Student: The target is a DUF2635 domain-containing protein from Limnobaculum: MTTLLVKARAGLKIPLEHNPKKYITTEPVPVESSAYYRRAVKDGDLVLCQPESTKTVNEPVPGEPTHEESTPTVNRGKAK

The starting antibody Fv is: VH: EVQLQESGAELMKPGASVKISCKATGYSLLYNILEWIKQRPGHSLEWIGEILALNNLKYYNEKVKGKVTFTADASSNTAYMQLSSLTSEDSAVYYCARSDRNADYWGQGTTLTVSS VL: DIELTQSPATLSVTPGDSVSLSCRASQSVGGYLHWYQQKSHESPRLLIKYKGGKISGIPSRFSGSGSGTDFTLSINSVETEDFGVYFCQQDASLQTTFGGGTKLDIK

Predicted starting complex, target first:
Amino acid sequence: MTTLLVKARAGLKIPLEHNPKKYITTEPVPVESSAYYRRAVKDGDLVLCQPESTKTVNEPVPGEPTHEESTPTVNRGKAK
Amino acid sequence: EVQLQESGAELMKPGASVKISCKATGYSLLYNILEWIKQRPGHSLEWIGEILALNNLKYYNEKVKGKVTFTADASSNTAYMQLSSLTSEDSAVYYCARSDRNADYWGQGTTLTVSS
Amino acid sequence: DIELTQSPATLSVTPGDSVSLSCRASQSVGGYLHWYQQKSHESPRLLIKYKGGKISGIPSRFSGSGSGTDFTLSINSVETEDFGVYFCQQDASLQTTFGGGTKLDIK
């Protein structure tokens, strides 16, 4: 199925569509290409990322390194 | 500065196909959503759909499925909309458009006339 | 699809009048309703974005209000350059839709 790789615009945190207690921040995460995420991209709140880019990992989620996966990839920000 | 430049007016026969282009300058088409909008004379704006070129994702208004095909060429920063099996109901102005945080950008419109 | 019903279809006014244009959605669109202006022989342009983006260059006489399903575009003291057609648009759903438009005419 189709996913977007997105990160939040600097200074923002954007709630996940299906888990509003979790946020997209500086780390790129794969998300469903839903109306929710497409609107956020059109609004400039989320930024589309290249799938192979690791540059967006230079600022971990603020105060959130609950990385039980311990991976530097974007999938740590998304539980799938 | 961001600009969208569409291809010129088209005069077509029923049953033909046409391809309208939208060249983006001042930003990358690959990383931004581009929308297509139709306006028949005397009618409202109709959303045709949008393309997310980076993901090769295309979303169409369900009313135009099978009529419209979106493509994009990242090297020329140009998007295309192809209309097939033209009828008089396809006579309209076609816009490409892109939104950003605090502005929108529209092509100048491409007038398509389908005449028997 | 979410239907947007605009009223009135046409509004004839004298410059200096203040007007309100209505847009009603068939179901709630939250804050995802926007207003566009289209002058004769021009592309549409965004006037009001309820989700919080400021639109550069839009005169302060334009303002939007409403929520959920019932929205209003207000124009205080209409100027001659304001004549044209006004459309509302929602992008709350996957299928983006526009209203039928309200034509603002000089009378």

Tutor: All structures and binding changes here are computed predictions, not laboratory measurements.

Student: Numbering sequentially along each chain, with H: for heavy, L: for light and target residues unprefixed, the first round is H:E50Q. This CDR-H2 glutamate forms salt bridges with R38 and K42. Will glutamine engage the target more strongly?

Tutor: No, far less strongly, by prediction. The variant cannot be placed reliably, so its contacts are unknown. Glutamine is similar in size but neutral, which suggests the charge matters.

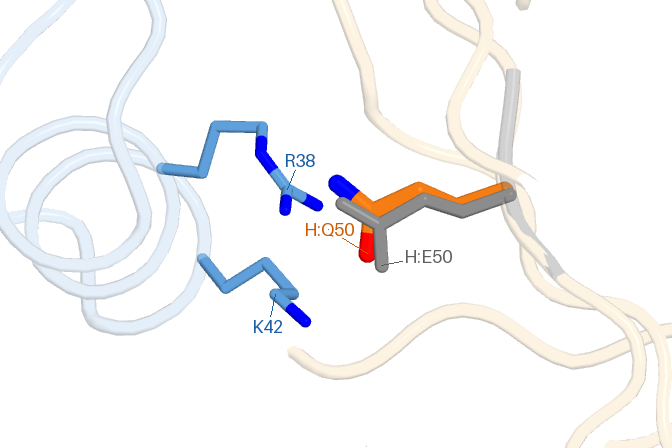
H:E50Q near R38 and K42, with the old side chain gray, the new one orange and target residues blue. The close-ups each come from a single predicted structure, whose polar contacts are dashed; only those that persist from model to model count as bonds in the text.

Student: Does H:E50W, replacing that same bridging glutamate, gain or lose affinity?

Tutor: It loses a great deal of predicted affinity, again without a trustworthy pose. Both replacements remove the negative charge, and bulk apparently cannot compensate. H:E50 stays.

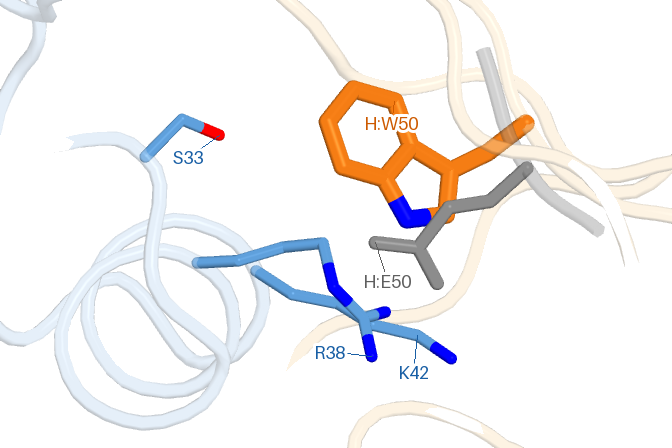
H:E50W with the target's S33, R38 and K42.

Student: H:I33, in CDR-H1, rests against R38, V41 and K42. Is H:I33E positive, negative or null for affinity?

Tutor: Negative, the prediction says, so isoleucine stays. No dependable pose emerges. Despite the basic neighbors, this position may need a nonpolar group against V41 and the hydrocarbon stems of R38 and K42.

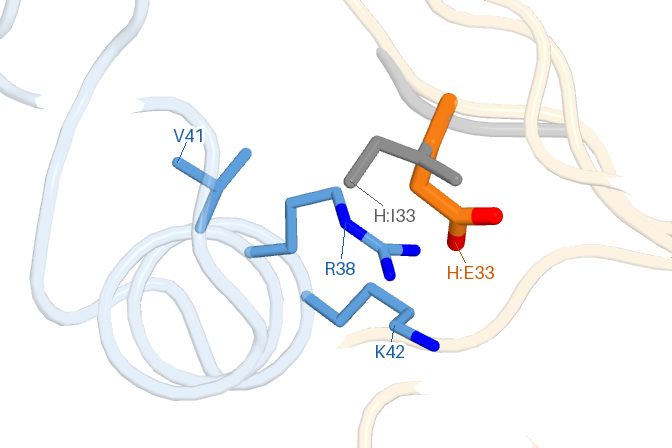
H:I33E with the target's R38, V41 and K42.

Student: H:L54, in CDR-H2, leans on Q50. Would you label H:L54I beneficial, detrimental or neutral?

Tutor: Neutral in the model, so the baseline keeps leucine. In a shifted pose, isoleucine touches L48 and Q50, while H:Y31 loses its hydrogen bond to Q50. An equally large hydrophobic residue seems an acceptable substitute.

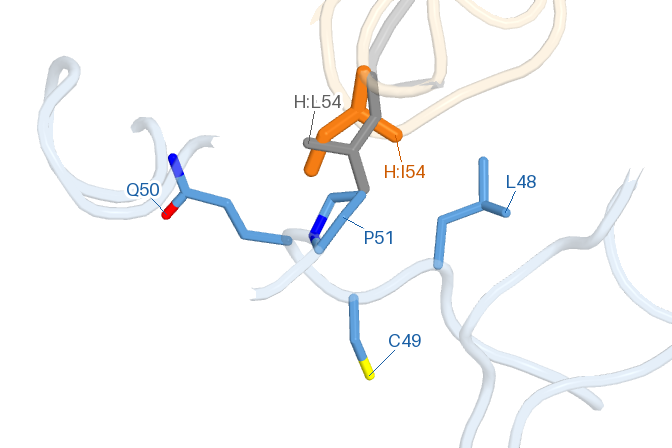
H:L54I with the target's L48, C49, Q50 and P51.

Student: What is the expected outcome of L:L94D, in CDR-L3, where leucine contacts A35?

Tutor: Improved binding is expected, and this becomes the baseline. The pose adjusts and aspartate forms a salt bridge with R38, while H:E35 gains packing against K42 and H:R101 loses its packing against R9. Another acid facing the target's basic helix probably explains the gain.

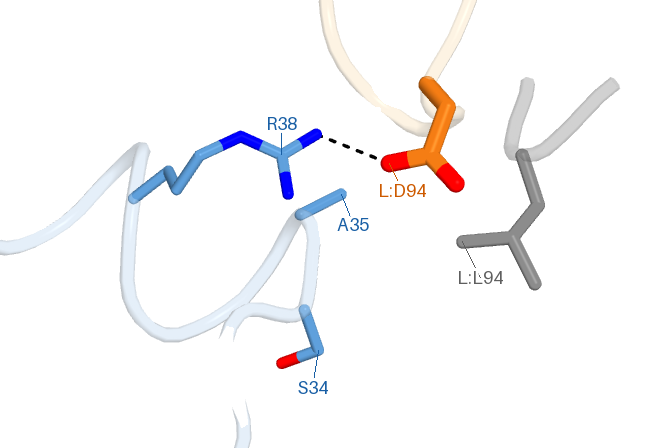
L:L94D with the target's S34, A35 and R38.

Student: The next round combines H:E50Q, H:L57V and H:R101F. H:E50 bridges to R38 and K42, and H:L57 touches T2. H:R101, in CDR-H3, lies near the like-charged R9, contacts L12, pairs with D45 and shares a backbone hydrogen bond with D43. Can this variant out-bind the baseline?

Tutor: No, it is predicted to fall far short, with no reliable pose, and is dropped. H:E50Q was very damaging alone and could account for this, so the other mutations cannot be judged.

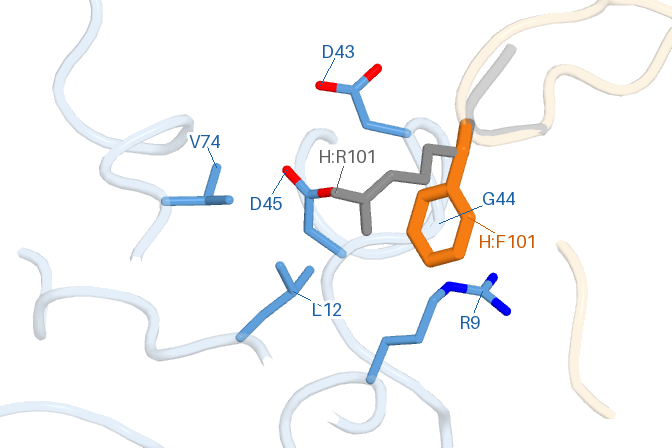
H:R101F with target residues including R9, L12, D43 and D45.

Student: H:S28, in CDR-H1, has no lasting target contact. Will H:S28N strengthen engagement?

Tutor: No, modelled binding is about as strong, and serine stays. The pose moves, but asparagine finds no steady partner either, which probably explains the tie.

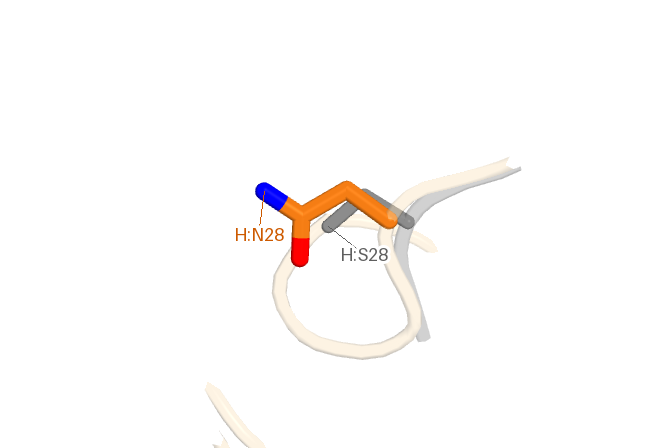
H:S28N, with no target residue close enough to draw.

Student: Does H:R101P gain or lose affinity? It replaces the arginine that contacts L12, D43 and D45.

Tutor: It loses heavily in the prediction and is discarded. Proline sits against D43 and G44 in a shifted pose. It has neither a charge for D45 nor a backbone NH to donate, and the missing salt bridge and hydrogen bond plausibly both matter.

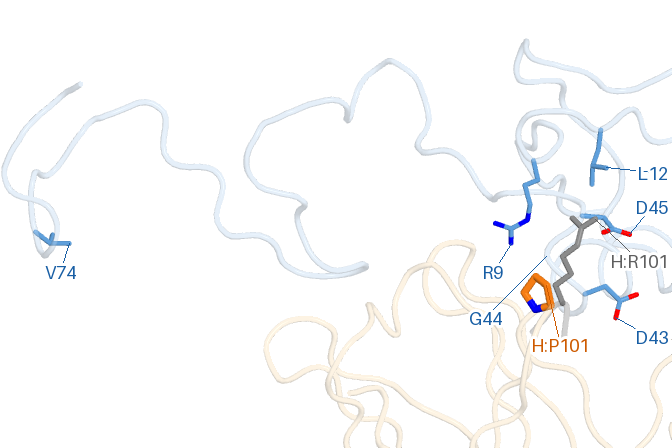
H:R101P with target residues including D43, G44 and D45.

Student: How would you rate H:L54V, L:G30N and L:G31L together? In this baseline H:L54 touches L48 and Q50, while those CDR-L1 glycines have no stable contacts.

Tutor: Strongly negative for predicted affinity, so none is kept. No new side chain holds onto the target, and as the pose shifts, H:L52 trades L4 and R38 for L48. Valine may be too short, or replacing the glycines may strain their loop; this round cannot separate the effects.

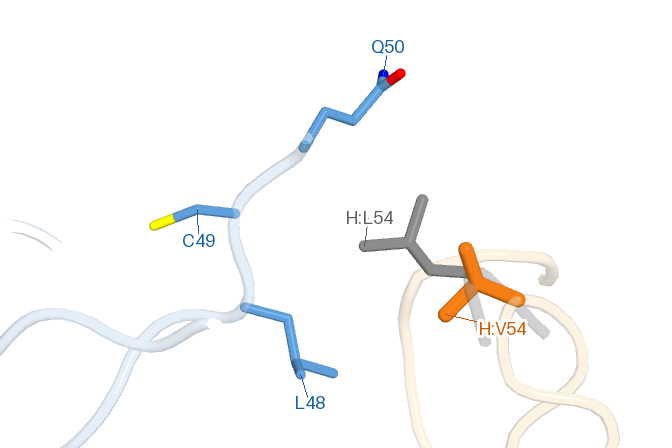
H:L54V with the target's L48, C49 and Q50.

Student: H:N55, in CDR-H2, touches the target's L4. Which label suits H:N55F?

Tutor: Beneficial, as computed, and it joins L:L94D in the baseline. With a shift in pose, phenylalanine nestles against L4, L5, L48 and P51, and H:L54 reaches P51. The ring likely covers this hydrophobic patch better than a small polar amide.

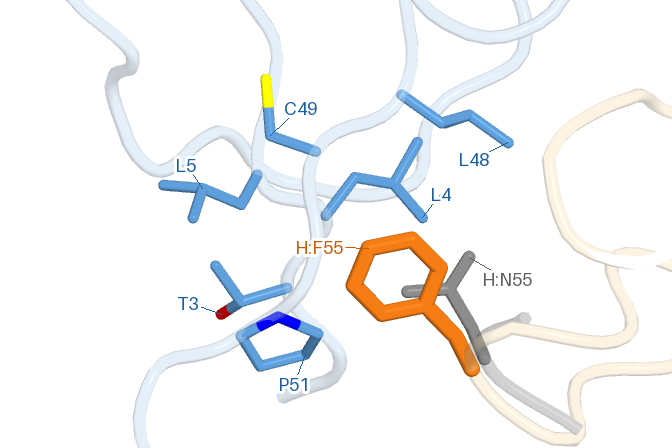
H:N55F with target residues including L4, L5, L48 and P51.

Student: With H:L54 now against P51, what should we expect from H:L54T?

Tutor: Greatly diminished binding is predicted, so leucine remains. Threonine makes no steady contact, H:F55 loses L5, and H:L52 leaves L4 and R38. Since isoleucine is tolerated and valine also loses contact, this position seems to need hydrophobic reach.

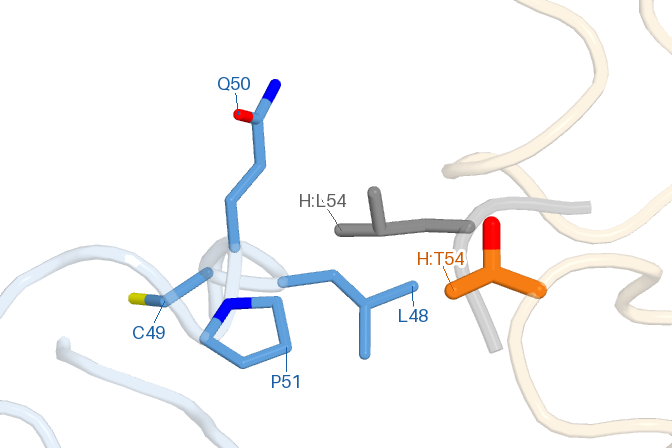
H:L54T with the target's L48, C49, Q50 and P51.

Student: H:Y59, in CDR-H2, hydrogen-bonds to S33 and lies against R38. Can H:Y59D out-bind the baseline?

Tutor: No, it falls far short in the model, and tyrosine stays. Aspartate does form a salt bridge with R38, but the tyrosine's contacts vanish, the pose shifts, and H:D100 loses a salt bridge to R9. R38 already has acidic partners, so it may benefit more from the ring.

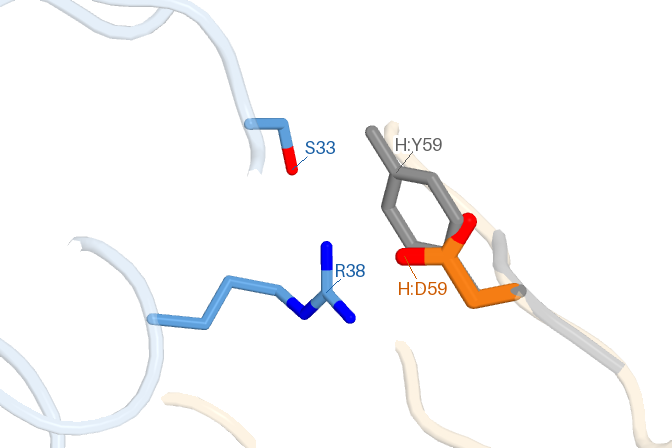
H:Y59D with the target's S33 and R38.

Student: H:Y31, in CDR-H1, both presses against Q50 and hydrogen-bonds to it. Will H:Y31I engage more strongly?

Tutor: No, predicted binding is much weaker, and the baseline stands. Isoleucine only grazes L48. It lacks tyrosine's length and hydroxyl, which probably secure Q50.

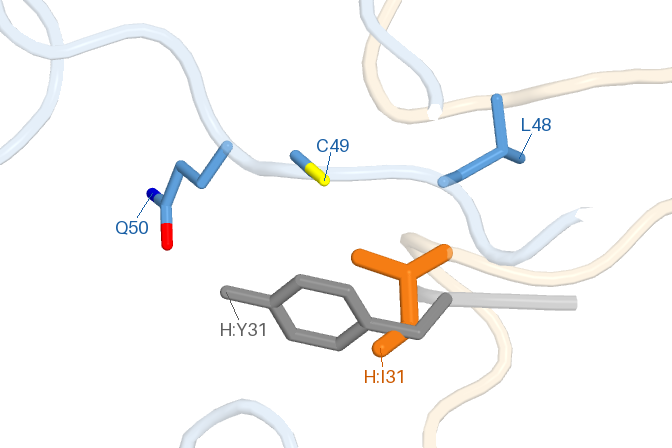
H:Y31I with the target's L48, C49 and Q50.

Student: H:L52, in CDR-H2, contacts L4 and R38. Does H:L52P gain or lose affinity?

Tutor: Its computed affinity drops sharply, so leucine is retained. Proline keeps L4 but loses R38, a contact also lost in several other poor variants. That packing may matter, and proline may also distort the loop.

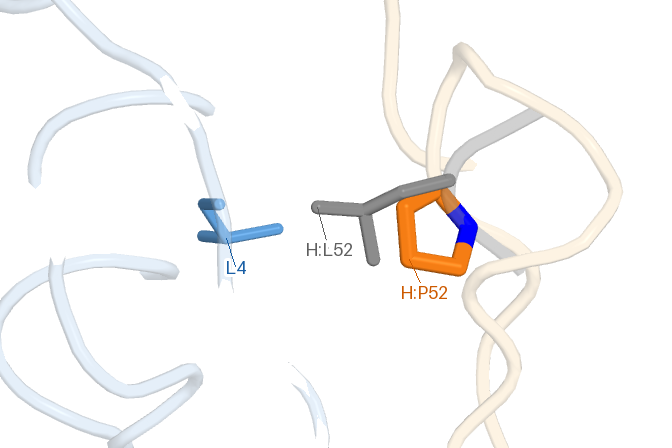
H:L52P with the target's L4.

Student: How do H:S28N, H:N32H and H:D100G rate together? In CDR-H1, H:S28 has no steady contact and H:N32 just brushes L48. In CDR-H3, H:D100 forms a salt bridge with R9.

Tutor: Positive, by prediction, and all are carried forward. H:N28 still lacks a partner, H:H32 brushes L48, and H:G100 only skims K42 and D43. The pose shifts, and both the R9 bridge and H:L54's contact with P51 disappear, so the contacts do not explain the gain. H:S28N alone was neutral earlier, but no single mutation can be credited.

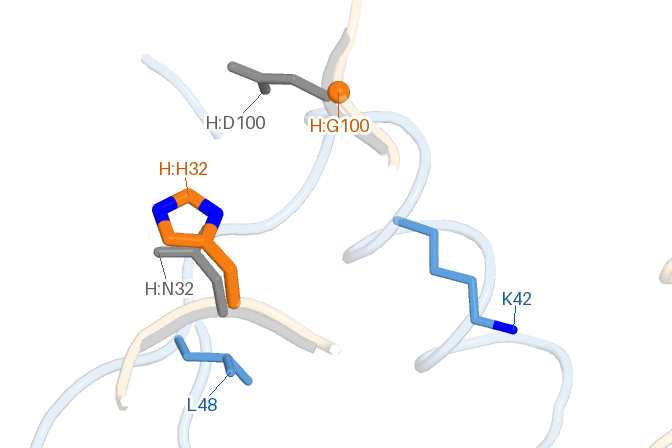
H:D100G and H:N32H with the target's K42 and L48.

Student: Which design is best overall?

Tutor: That one, carrying L:L94D, H:N55F, H:S28N, H:N32H and H:D100G. It has a confidently modelled interface and is predicted to bind far better than the start: VH: EVQLQESGAELMKPGASVKISCKATGYNLLYHILEWIKQRPGHSLEWIGEILALFNLKYYNEKVKGKVTFTADASSNTAYMQLSSLTSEDSAVYYCARSGRNADYWGQGTTLTVSS VL: DIELTQSPATLSVTPGDSVSLSCRASQSVGGYLHWYQQKSHESPRLLIKYKGGKISGIPSRFSGSGSGTDFTLSINSVETEDFGVYFCQQDASDQTTFGGGTKLDIK

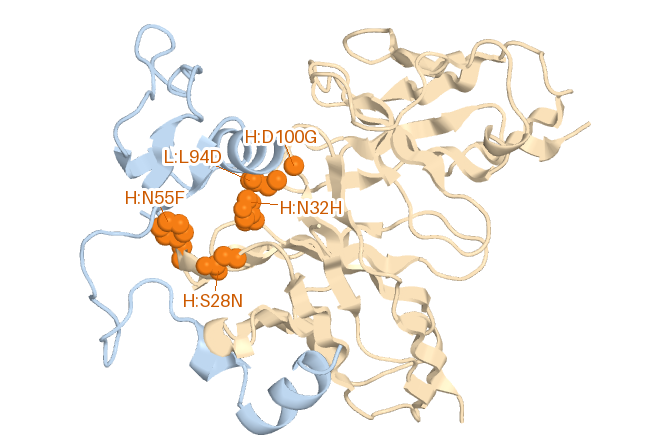
The final complex, with the target pale blue, the binder pale orange and side chains that differ from the start as orange spheres.

Student: What does this target want from a binder?

Tutor: The predictions favor acids facing its basic helix: H:E50 for R38 and K42, and L:D94 for R38. Around them, they favor packing from H:I33, H:L52 and H:Y59. The patch around L4, L48 and P51 suits an aromatic at H:55 with leucine or isoleucine at H:54, while H:Y31 holds Q50 and H:R101 supplies a positive charge for D45. The salt bridges from H:E35 to K42 and L:K49 to D43, and the light chain's contacts with R39, persist but are untested by mutation.

The predictions disfavor neutralizing H:E50, shortening H:L54 or H:Y31, and putting proline at H:52 or H:101. They also warn against adding acids wherever R38 is near: that helps at L:94 but hurts at H:33 and H:59, where packing appears to be worth more.